# Side-chain substitutions in a minibinder against a Nostocales DUF4142 protein

A surface that mixes oily and charged side chains poses a chemical problem. Covering nonpolar groups releases water and favors association, but burying a polar group is costly unless it finds a new partner. The largely helical site considered here, on a DUF4142 domain-containing protein from Nostocales, presents this mixture to a three-helix minibinder of 63 residues. All structures and binding effects described below are computed, and none has been measured.

The target sequence, which may be one domain of the protein: MQNQTKTIQKIVGGFLGVASASVFISLPGLAQANLNSHNSNTSKQSVIAQMSSPGGSMSNPSRNSTPGGGTMSAPTRNSTSSTTNLDTEFITKAAQSDMTEIQTSKLALQKSRNKSVRDYAQMMIKHHTESSRELKPIAQSKKVALPTTIGPDNTTLLESLKKVSGSQFDQAYMQGQVEAHTKTEAEYQKYLDQGEDPQLKAFATKILPLVTQHREMAQKMVATR

The starting binder: SQTDDLRRLTEENGFSEDMIDMFVGKLARLMRRHAAGGDLAEIEASSQELAEMIESQIEINNQ

The predicted pose of the binder on its target:
Amino acid sequence: MQNQTKTIQKIVGGFLGVASASVFISLPGLAQANLNSHNSNTSKQSVIAQMSSPGGSMSNPSRNSTPGGGTMSAPTRNSTSSTTNLDTEFITKAAQSDMTEIQTSKLALQKSRNKSVRDYAQMMIKHHTESSRELKPIAQSKKVALPTTIGPDNTTLLESLKKVSGSQFDQAYMQGQVEAHTKTEAEYQKYLDQGEDPQLKAFATKILPLVTQHREMAQKMVATR
Amino acid sequence: SQTDDLRRLTEENGFSEDMIDMFVGKLARLMRRHAAGGDLAEIEASSQELAEMIESQIEINNQ
Repeated sequence: MQNQTKTIQKIVGGFLGVASASVFISLPGLAQANLNSHNSNTSKQSVIAQMSSPGGSMSNPSRNSTPGGGTMSAPTRNSTSSTTNLDTEFITKAAQSDMTEIQTSKLALQKSRNKSVRDYAQMMIKHHTESSRELKPIAQSKKVALPTTIGPDNTTLLESLKKVSGSQFDQAYMQGQVEAHTKTEAEYQKYLDQGEDPQLKAFATKILPLVTQHREMAQKMVATR
Repeated sequence: SQTDDLRRLTEENGFSEDMIDMFVGKLARLMRRHAAGGDLAEIEASSQELAEMIESQIEINNQ
């Protein structure tokens, strides 16, 4: 059991060299400790710049904002409420996305006999449960009540999945995963672009790459059919 | 090679063929990004995420 973790880290990280492999061996604690203050994640936002690059000299999409002498965030005009409508919207959508993924993936474990679909569904339950566990204290600190329902669009999705079976279920579930994760990526990216709360930005920075990986896995599974 | 080692590890731990192909392909892509001079911090973060996904699936398979 324990040797599997070291073995996995060596296989996955060994191409980065000895120093990098040593960092991987200790990463679980360090990565979690650095999530709120890791500057390289912010400079990694080149994906954002590439997705919305305006053309021409696009190396500095934030150049339109005059450099404010090292000010990372503009002062918010409305400081009487520390929680914005955008904060509430993001928290609500992120929680509903997690709830939907958990519910549809539990359904997949009930209805699918395809090992790849079942393996994917188990991964969705585990990762989105953990994401919701991380979101909950942030929502509490900002006095945002978490939703108790997945919302009407996600309810429609869940009900449509209940009506199909066999390989039709497998295909509908996996295509739905591509679409759901694409939407979630856009919601997370919108918050990273427009949101101002440091805790929510750190959460979104941590989770968005995982959401992207989930979509890419789902896309590959759909394409190989 | 590391991709062959990953394939063997995932096979030994009962991963589906689709899941094996996905994880091996993701590792191969990270190695290509590194060889092409990609951002080392991004590659290290993605490798950590890949390792965590594999560990998570092994844990699920062993229950």

Each trial makes one or more substitutions in the baseline, the best binder so far, and is judged against it. The starting binder is the first baseline.

## Trial 1: Q2N, Q57M and I58V

Together, Q2N in helix 1 and Q57M and I58V in helix 3 are predicted to weaken binding. Neither the baseline nor this variant can be placed reliably on the target, so contacts cannot explain the difference.

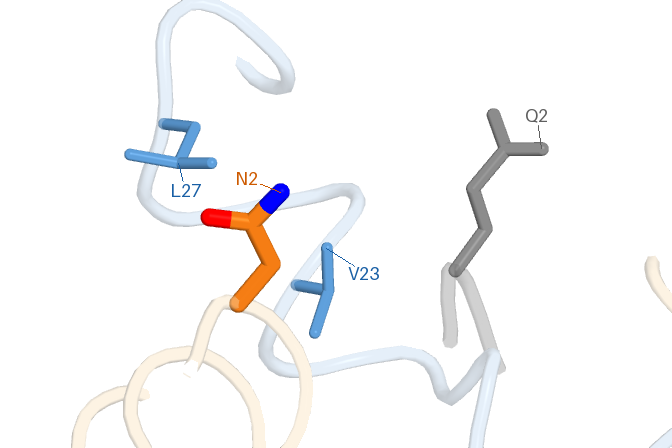
Q2N near target Val23 and Leu27, with the old binder overlaid on the new pose; the old side chain is gray, the new one orange and target residues blue. Only one of the repeated predictions is pictured each time, with dashes for its possible hydrogen bonds; the description keeps to bonds found in a majority of the models.

## Trial 2: L30F

L30F, in helix 2, leaves predicted affinity about the same. The variant does have a defined pose, with Phe30 resting against target Phe15. Two aromatic rings are reasonable partners, but a plausible contact need not bring a net benefit, and the baseline keeps leucine.

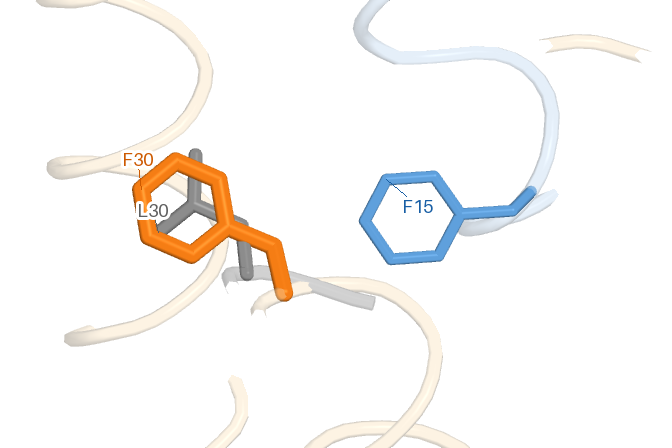
L30F beside target Phe15.

## Trial 3: S16K, F23H and I43V

Predicted affinity falls with S16K, F23H and I43V. These add a positive charge to a loop, make a ring in helix 2 more polar and shorten a side chain in helix 3. With no dependable model of either complex, the cause stays open.

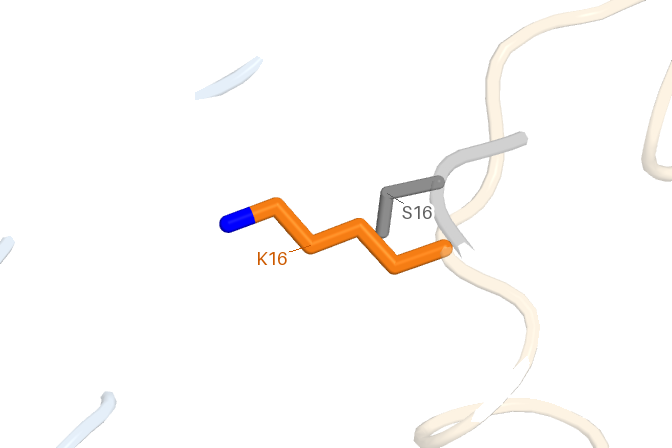
S16K, with the old binder overlaid on the new pose and no target residue near enough to draw.

## Trial 4: F23S, L30W and Q63S

The combination of F23S, L30W and Q63S is predicted to be harmful. Helix 2 loses one aromatic side chain and gains a bulkier one elsewhere, while the last residue shrinks. The pose remains uncertain, and no single substitution can be blamed.

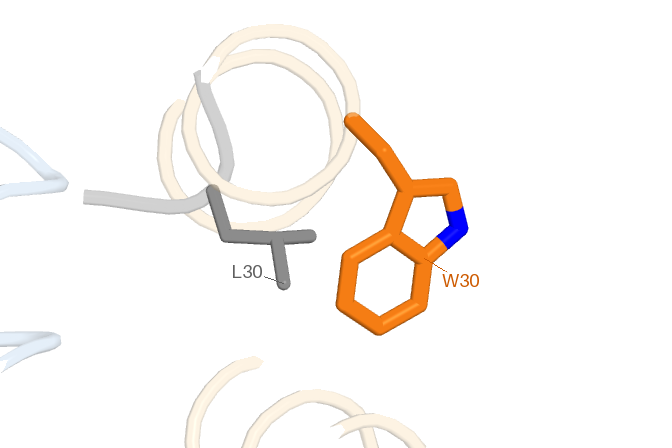
L30W, with the old binder overlaid on the new pose and no target residue within drawing range.

## Trial 5: D18T

D18T is predicted to be harmless but brings no clear gain. It removes a negative charge from helix 2, and the short, neutral Thr18 only grazes target Ser116 and Met221.

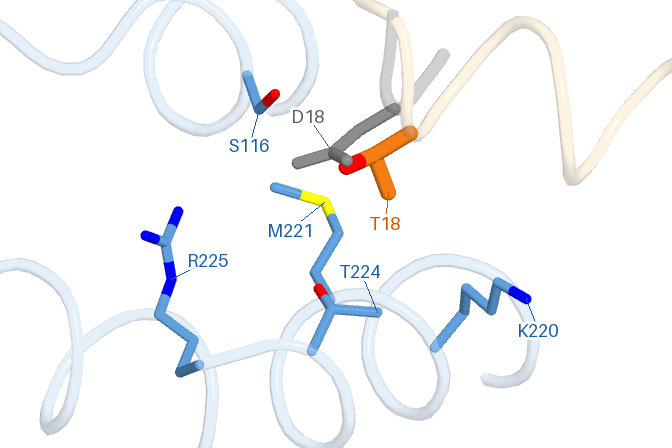
D18T among target Ser116, Lys220, Met221, Thr224 and Arg225.

## Trial 6: Q2N, D18E and E44Q

With Q2N, D18E and E44Q, one in each helix, predicted affinity hardly moves. Asn2 hydrogen-bonds to the backbone of target Ile11, Glu18 lies against target Met221 and Thr224, and Gln44 meets target Leu16. These contacts yield no clear advantage, so the baseline stands.

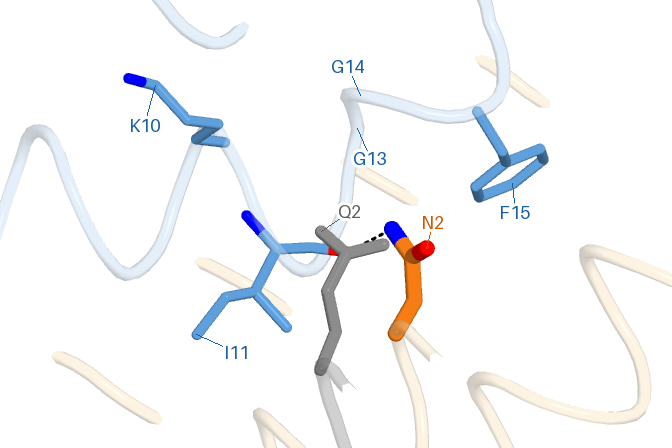
Q2N with target Lys10, Ile11, Gly13, Gly14 and Phe15.

## Trial 7: K26T, E44S and Q48V

K26T, E44S and Q48V are predicted to be neutral as a set. In helix 2, Thr26 touches target Gln213. In helix 3, Ser44 brushes target Leu16 and Leu35, while Val48 makes a nonpolar contact with target Phe24. The individual effects could be small or could cancel.

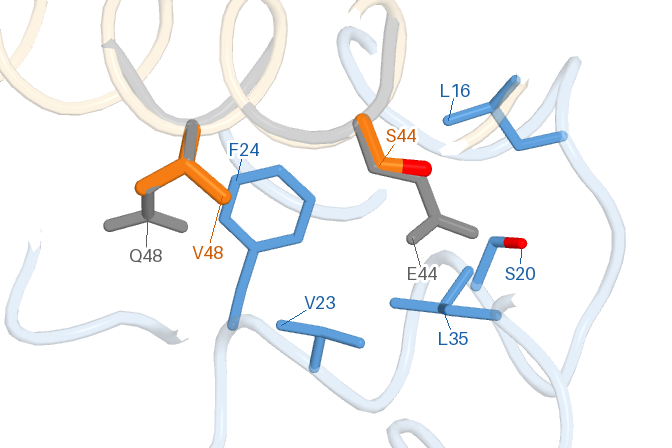
E44S and Q48V near target Leu16, Ser20, Val23, Phe24 and Leu35, with the old binder overlaid on the new pose.

## Trial 8: L6F

On its own, L6F in helix 1 is predicted to weaken binding. Both side chains are hydrophobic, so the ring's size or shape may be the difficulty, although there is no trustworthy pose in which to check this.

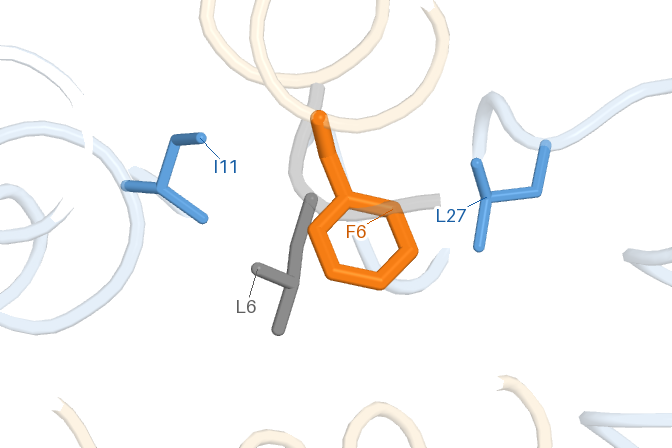
L6F near target Ile11 and Leu27, with the old binder overlaid on the new pose.

## Trial 9: Q2A, E44L and M53N

Q2A, E44L and M53N make little difference to predicted affinity. Helix 1 loses an amide, and helix 3 becomes oilier at one position and more polar at another. The binder's placement stays unresolved, leaving no contacts to interpret.

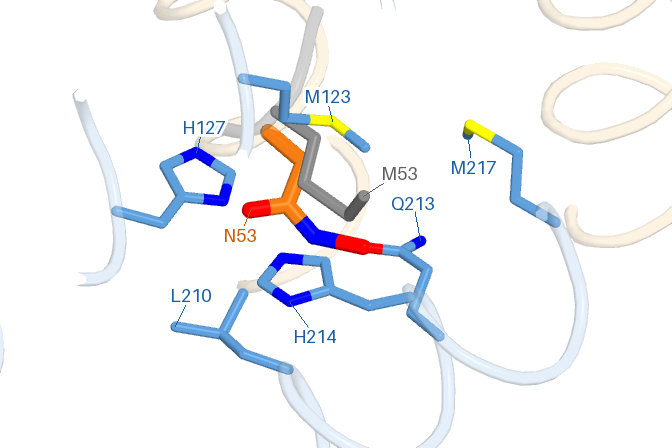
M53N with target Met123, His127, Leu210, Gln213, His214 and Met217.

## Trial 10: E49L

E49L, in helix 3, is predicted to strengthen binding greatly. With Glu49 the baseline has no settled pose, whereas Leu49 sits against target Pro209, Leu210 and Gln213.

Proline and leucine offer hydrocarbon surfaces. A glutamate pressed onto them would give up water without gaining a countercharge, while leucine benefits from being buried. That probably explains the effect, and because the substitution is made alone, the credit belongs to it. E49L is carried forward in the new baseline.

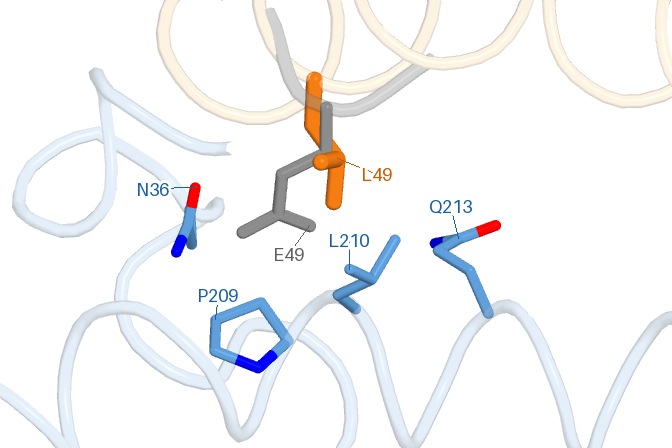
E49L with target Asn36, Pro209, Leu210 and Gln213.

## Trial 11: Q2N, D18E and E44Q

Made alongside Leu49, the set Q2N, D18E and E44Q is predicted to be helpful. Asp18 contacts only target Ser116. Glu18, longer by one methylene, keeps the packing and hydrogen bond there and adds a hydrogen bond to target Thr224, packing against target Met221 and a salt bridge with target Arg225.

Asn2 retains the hydrogen bond that Gln2 makes to the backbone of target Ile11 but gives up contact with target Phe15. Binder position 44 touches target Leu16 either way, and binder Met19 loses contact with target Met123.

The reach of Glu18 is the likeliest source of the gain, though no variant isolates it. The same set is neutral in trial 6, so its value depends on the surrounding sequence. All three substitutions join the baseline.

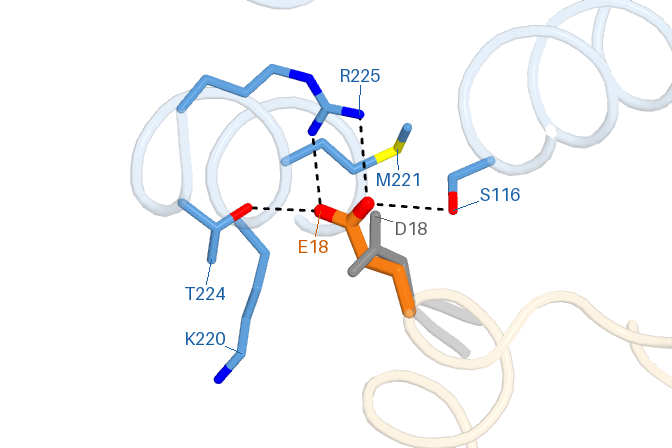
D18E among target Ser116, Lys220, Met221, Thr224 and Arg225.

## Trial 12: E42S

Predicted affinity holds steady with E42S in helix 3. Neither side chain has a lasting contact with the target, which fits that result. Elsewhere, binder Glu52 picks up target Leu27, and binder Ser56 loses its packing against target His127. The substitution is not kept.

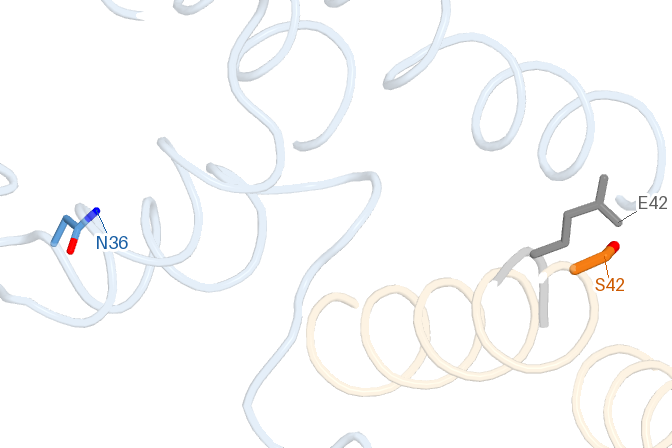
E42S near target Asn36.

## Trial 13: N13D, E18D and Q44S

N13D, E18D and Q44S together lower predicted affinity. In helix 1, the hydrogen bond from Asn13 to target Gln4 gives way to a glancing contact. Asp18 keeps target Ser116 but loses target Met221, Thr224 and Arg225, and Ser44 meets target Phe24 in place of Leu16.

Packing also shifts elsewhere. Binder Met19 and Phe23 lose target Met217 and binder Met22 loses target Met221, while binder Leu9 and Met53 gain target Thr7 and Met217, respectively. The result fits a preference for the longer acid at position 18, but the other substitutions may contribute.

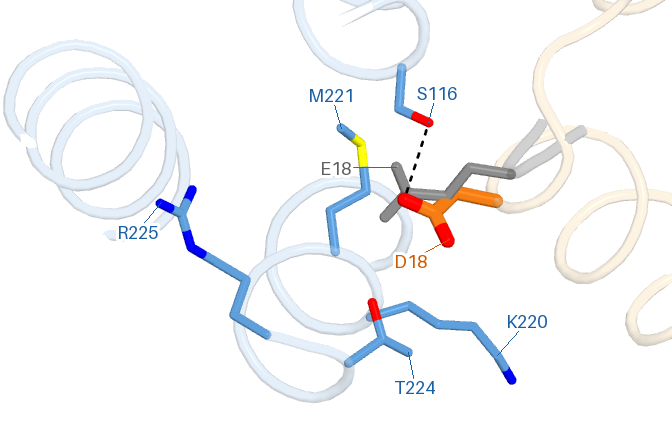
E18D among target Ser116, Lys220, Met221, Thr224 and Arg225.

## Trial 14: L40A, Q48V and I60Y

In helix 3, L40A, Q48V and I60Y are jointly predicted to be harmful. Ala40 loses leucine's faint contact with target Leu16. Gln48 skims target Gln9 and Phe24, and Val48 only the latter. Ile60 lies against target Gln122 and Lys126, whereas Tyr60 keeps just Gln122. Binder Ser56 also stops packing against target His127. Several modest losses may be adding up.

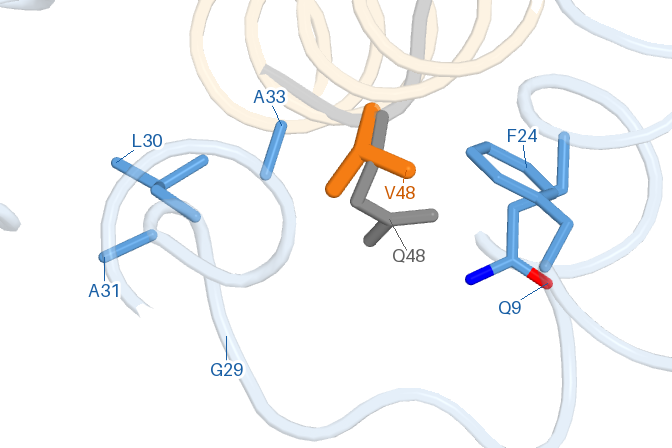
Q48V with target Gln9, Phe24, Gly29, Leu30, Ala31 and Ala33.

## Trial 15: E55S

E55S, also in helix 3, is predicted to be harmless. Glu55 rests on target Thr5 and Ile8, which the shorter serine scarcely reaches. That packing apparently contributes little overall, perhaps because holding a charge near isoleucine has its own cost. The baseline is unchanged.

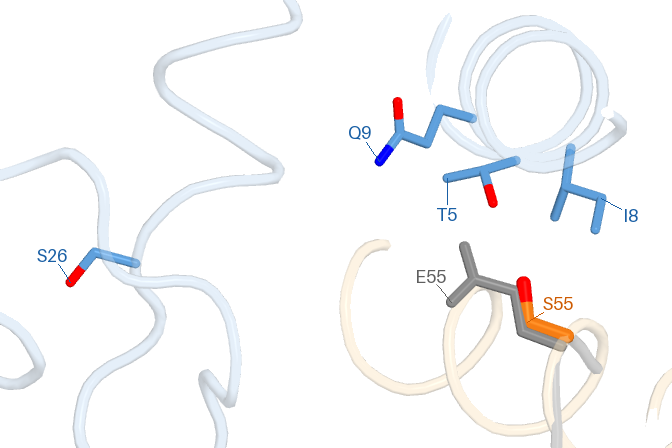
E55S with target Thr5, Ile8, Gln9 and Ser26.

## Trial 16: M22K

Predicted affinity falls sharply with M22K. In the baseline, Met22 extends from helix 2 to target Met217, Lys220 and Met221; with lysine, the binder can no longer be placed reliably. Lysine is long and flexible like methionine, but its charged tip is probably costly to bury beside two methionines and may be repelled by target Lys220.

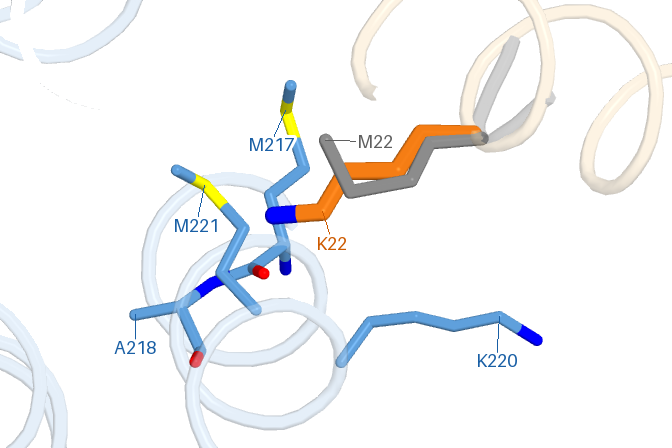
M22K near target Met217, Ala218, Lys220 and Met221, with the variant overlaid on the baseline's pose.

## Trial 17: M22F

At the same position, M22F is predicted to strengthen binding. Phe22 keeps methionine's contacts with target Met217 and Lys220 and exchanges target Met221 for Glu216. Binder Met19 and Met53 both gain contact with target Met123, while binder Lys26 loses target Met217 and binder Leu49 loses target Gln213.

Taken together, the results for methionine, lysine and phenylalanine suggest that this position favors a nonpolar side chain. A flat ring may cover both target Met217 and the carbon stems of its charged neighbors, although the shifts elsewhere could also matter. M22F enters the baseline.

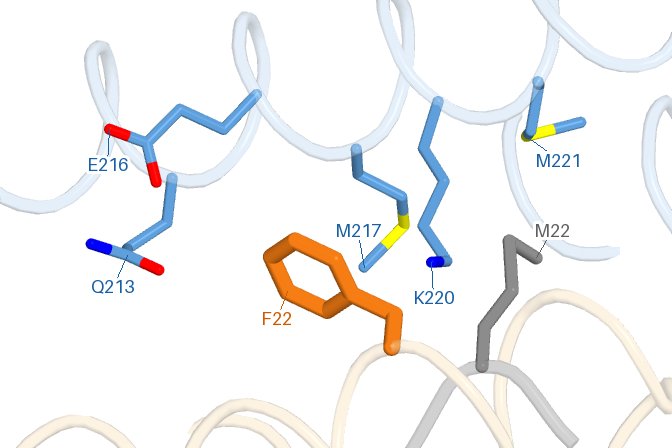
M22F with target Gln213, Glu216, Met217, Lys220 and Met221.

## Trial 18: L30F

On this baseline, L30F leaves predicted affinity essentially unchanged, as in trial 2. Phe30 makes fuller contact with target Phe15 than Leu30 does, but binder Ser47 loses its hydrogen bond to the backbone of target Val12. The two effects may offset each other, and Leu30 stays.

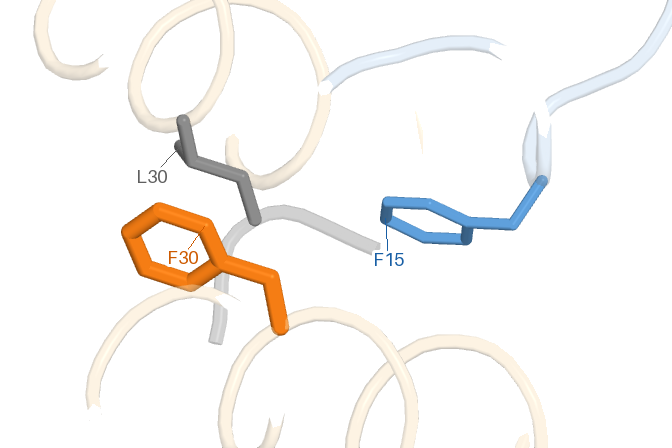
L30F beside target Phe15.

## The final design: Q2N, D18E, M22F, E44Q and E49L

The best design overall is the variant from trial 17. It is predicted to bind far better than the starting binder, and its interface is modelled with confidence.

Its sequence: SNTDDLRRLTEENGFSEEMIDFFVGKLARLMRRHAAGGDLAEIQASSQLLAEMIESQIEINNQ

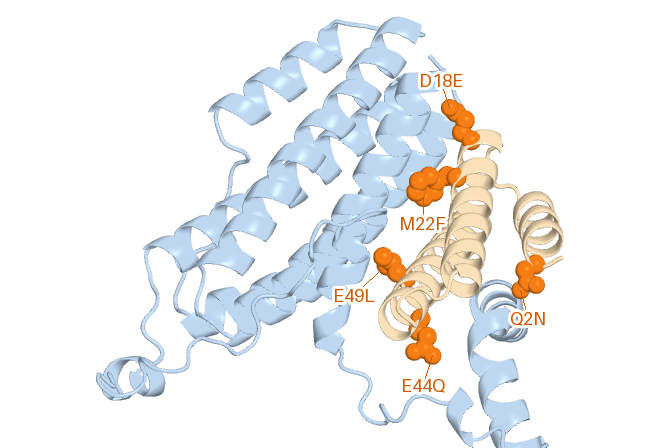
The whole final complex, with the target pale blue, the binder pale orange and the side chains that differ from the start as orange spheres.

## What this target wants from a binder

The predictions most clearly favor nonpolar side chains at two binder positions: leucine at 49, against target Pro209 and Leu210, and phenylalanine at 22, against target Glu216, Met217 and Lys220. They also appear to favor glutamate at 18, an acid long enough to link target Ser116 with Thr224 and Arg225, though that evidence comes from combined substitutions.

Other contacts in the final model are less well tested. Binder Leu6, Leu9, Leu27, Met31, Ile43, Leu50 and Ile54 cover the hydrophobic stripe of target Ile8, Ile11, Val12 and Phe15. Binder Met19 and Phe23 meet target Met217, and salt bridges join binder Lys26 to target Glu216 and binder Glu59 to target Lys126.

Serine at binder position 42 or 55 and phenylalanine at 30 make little predicted difference. The predictions argue against lysine at 22, glutamate at 49 and, at least in the starting binder, phenylalanine at 6. Overall, they favor covering the target's nonpolar patches with well-fitting hydrophobic side chains and placing interface charges where they can reach a polar partner.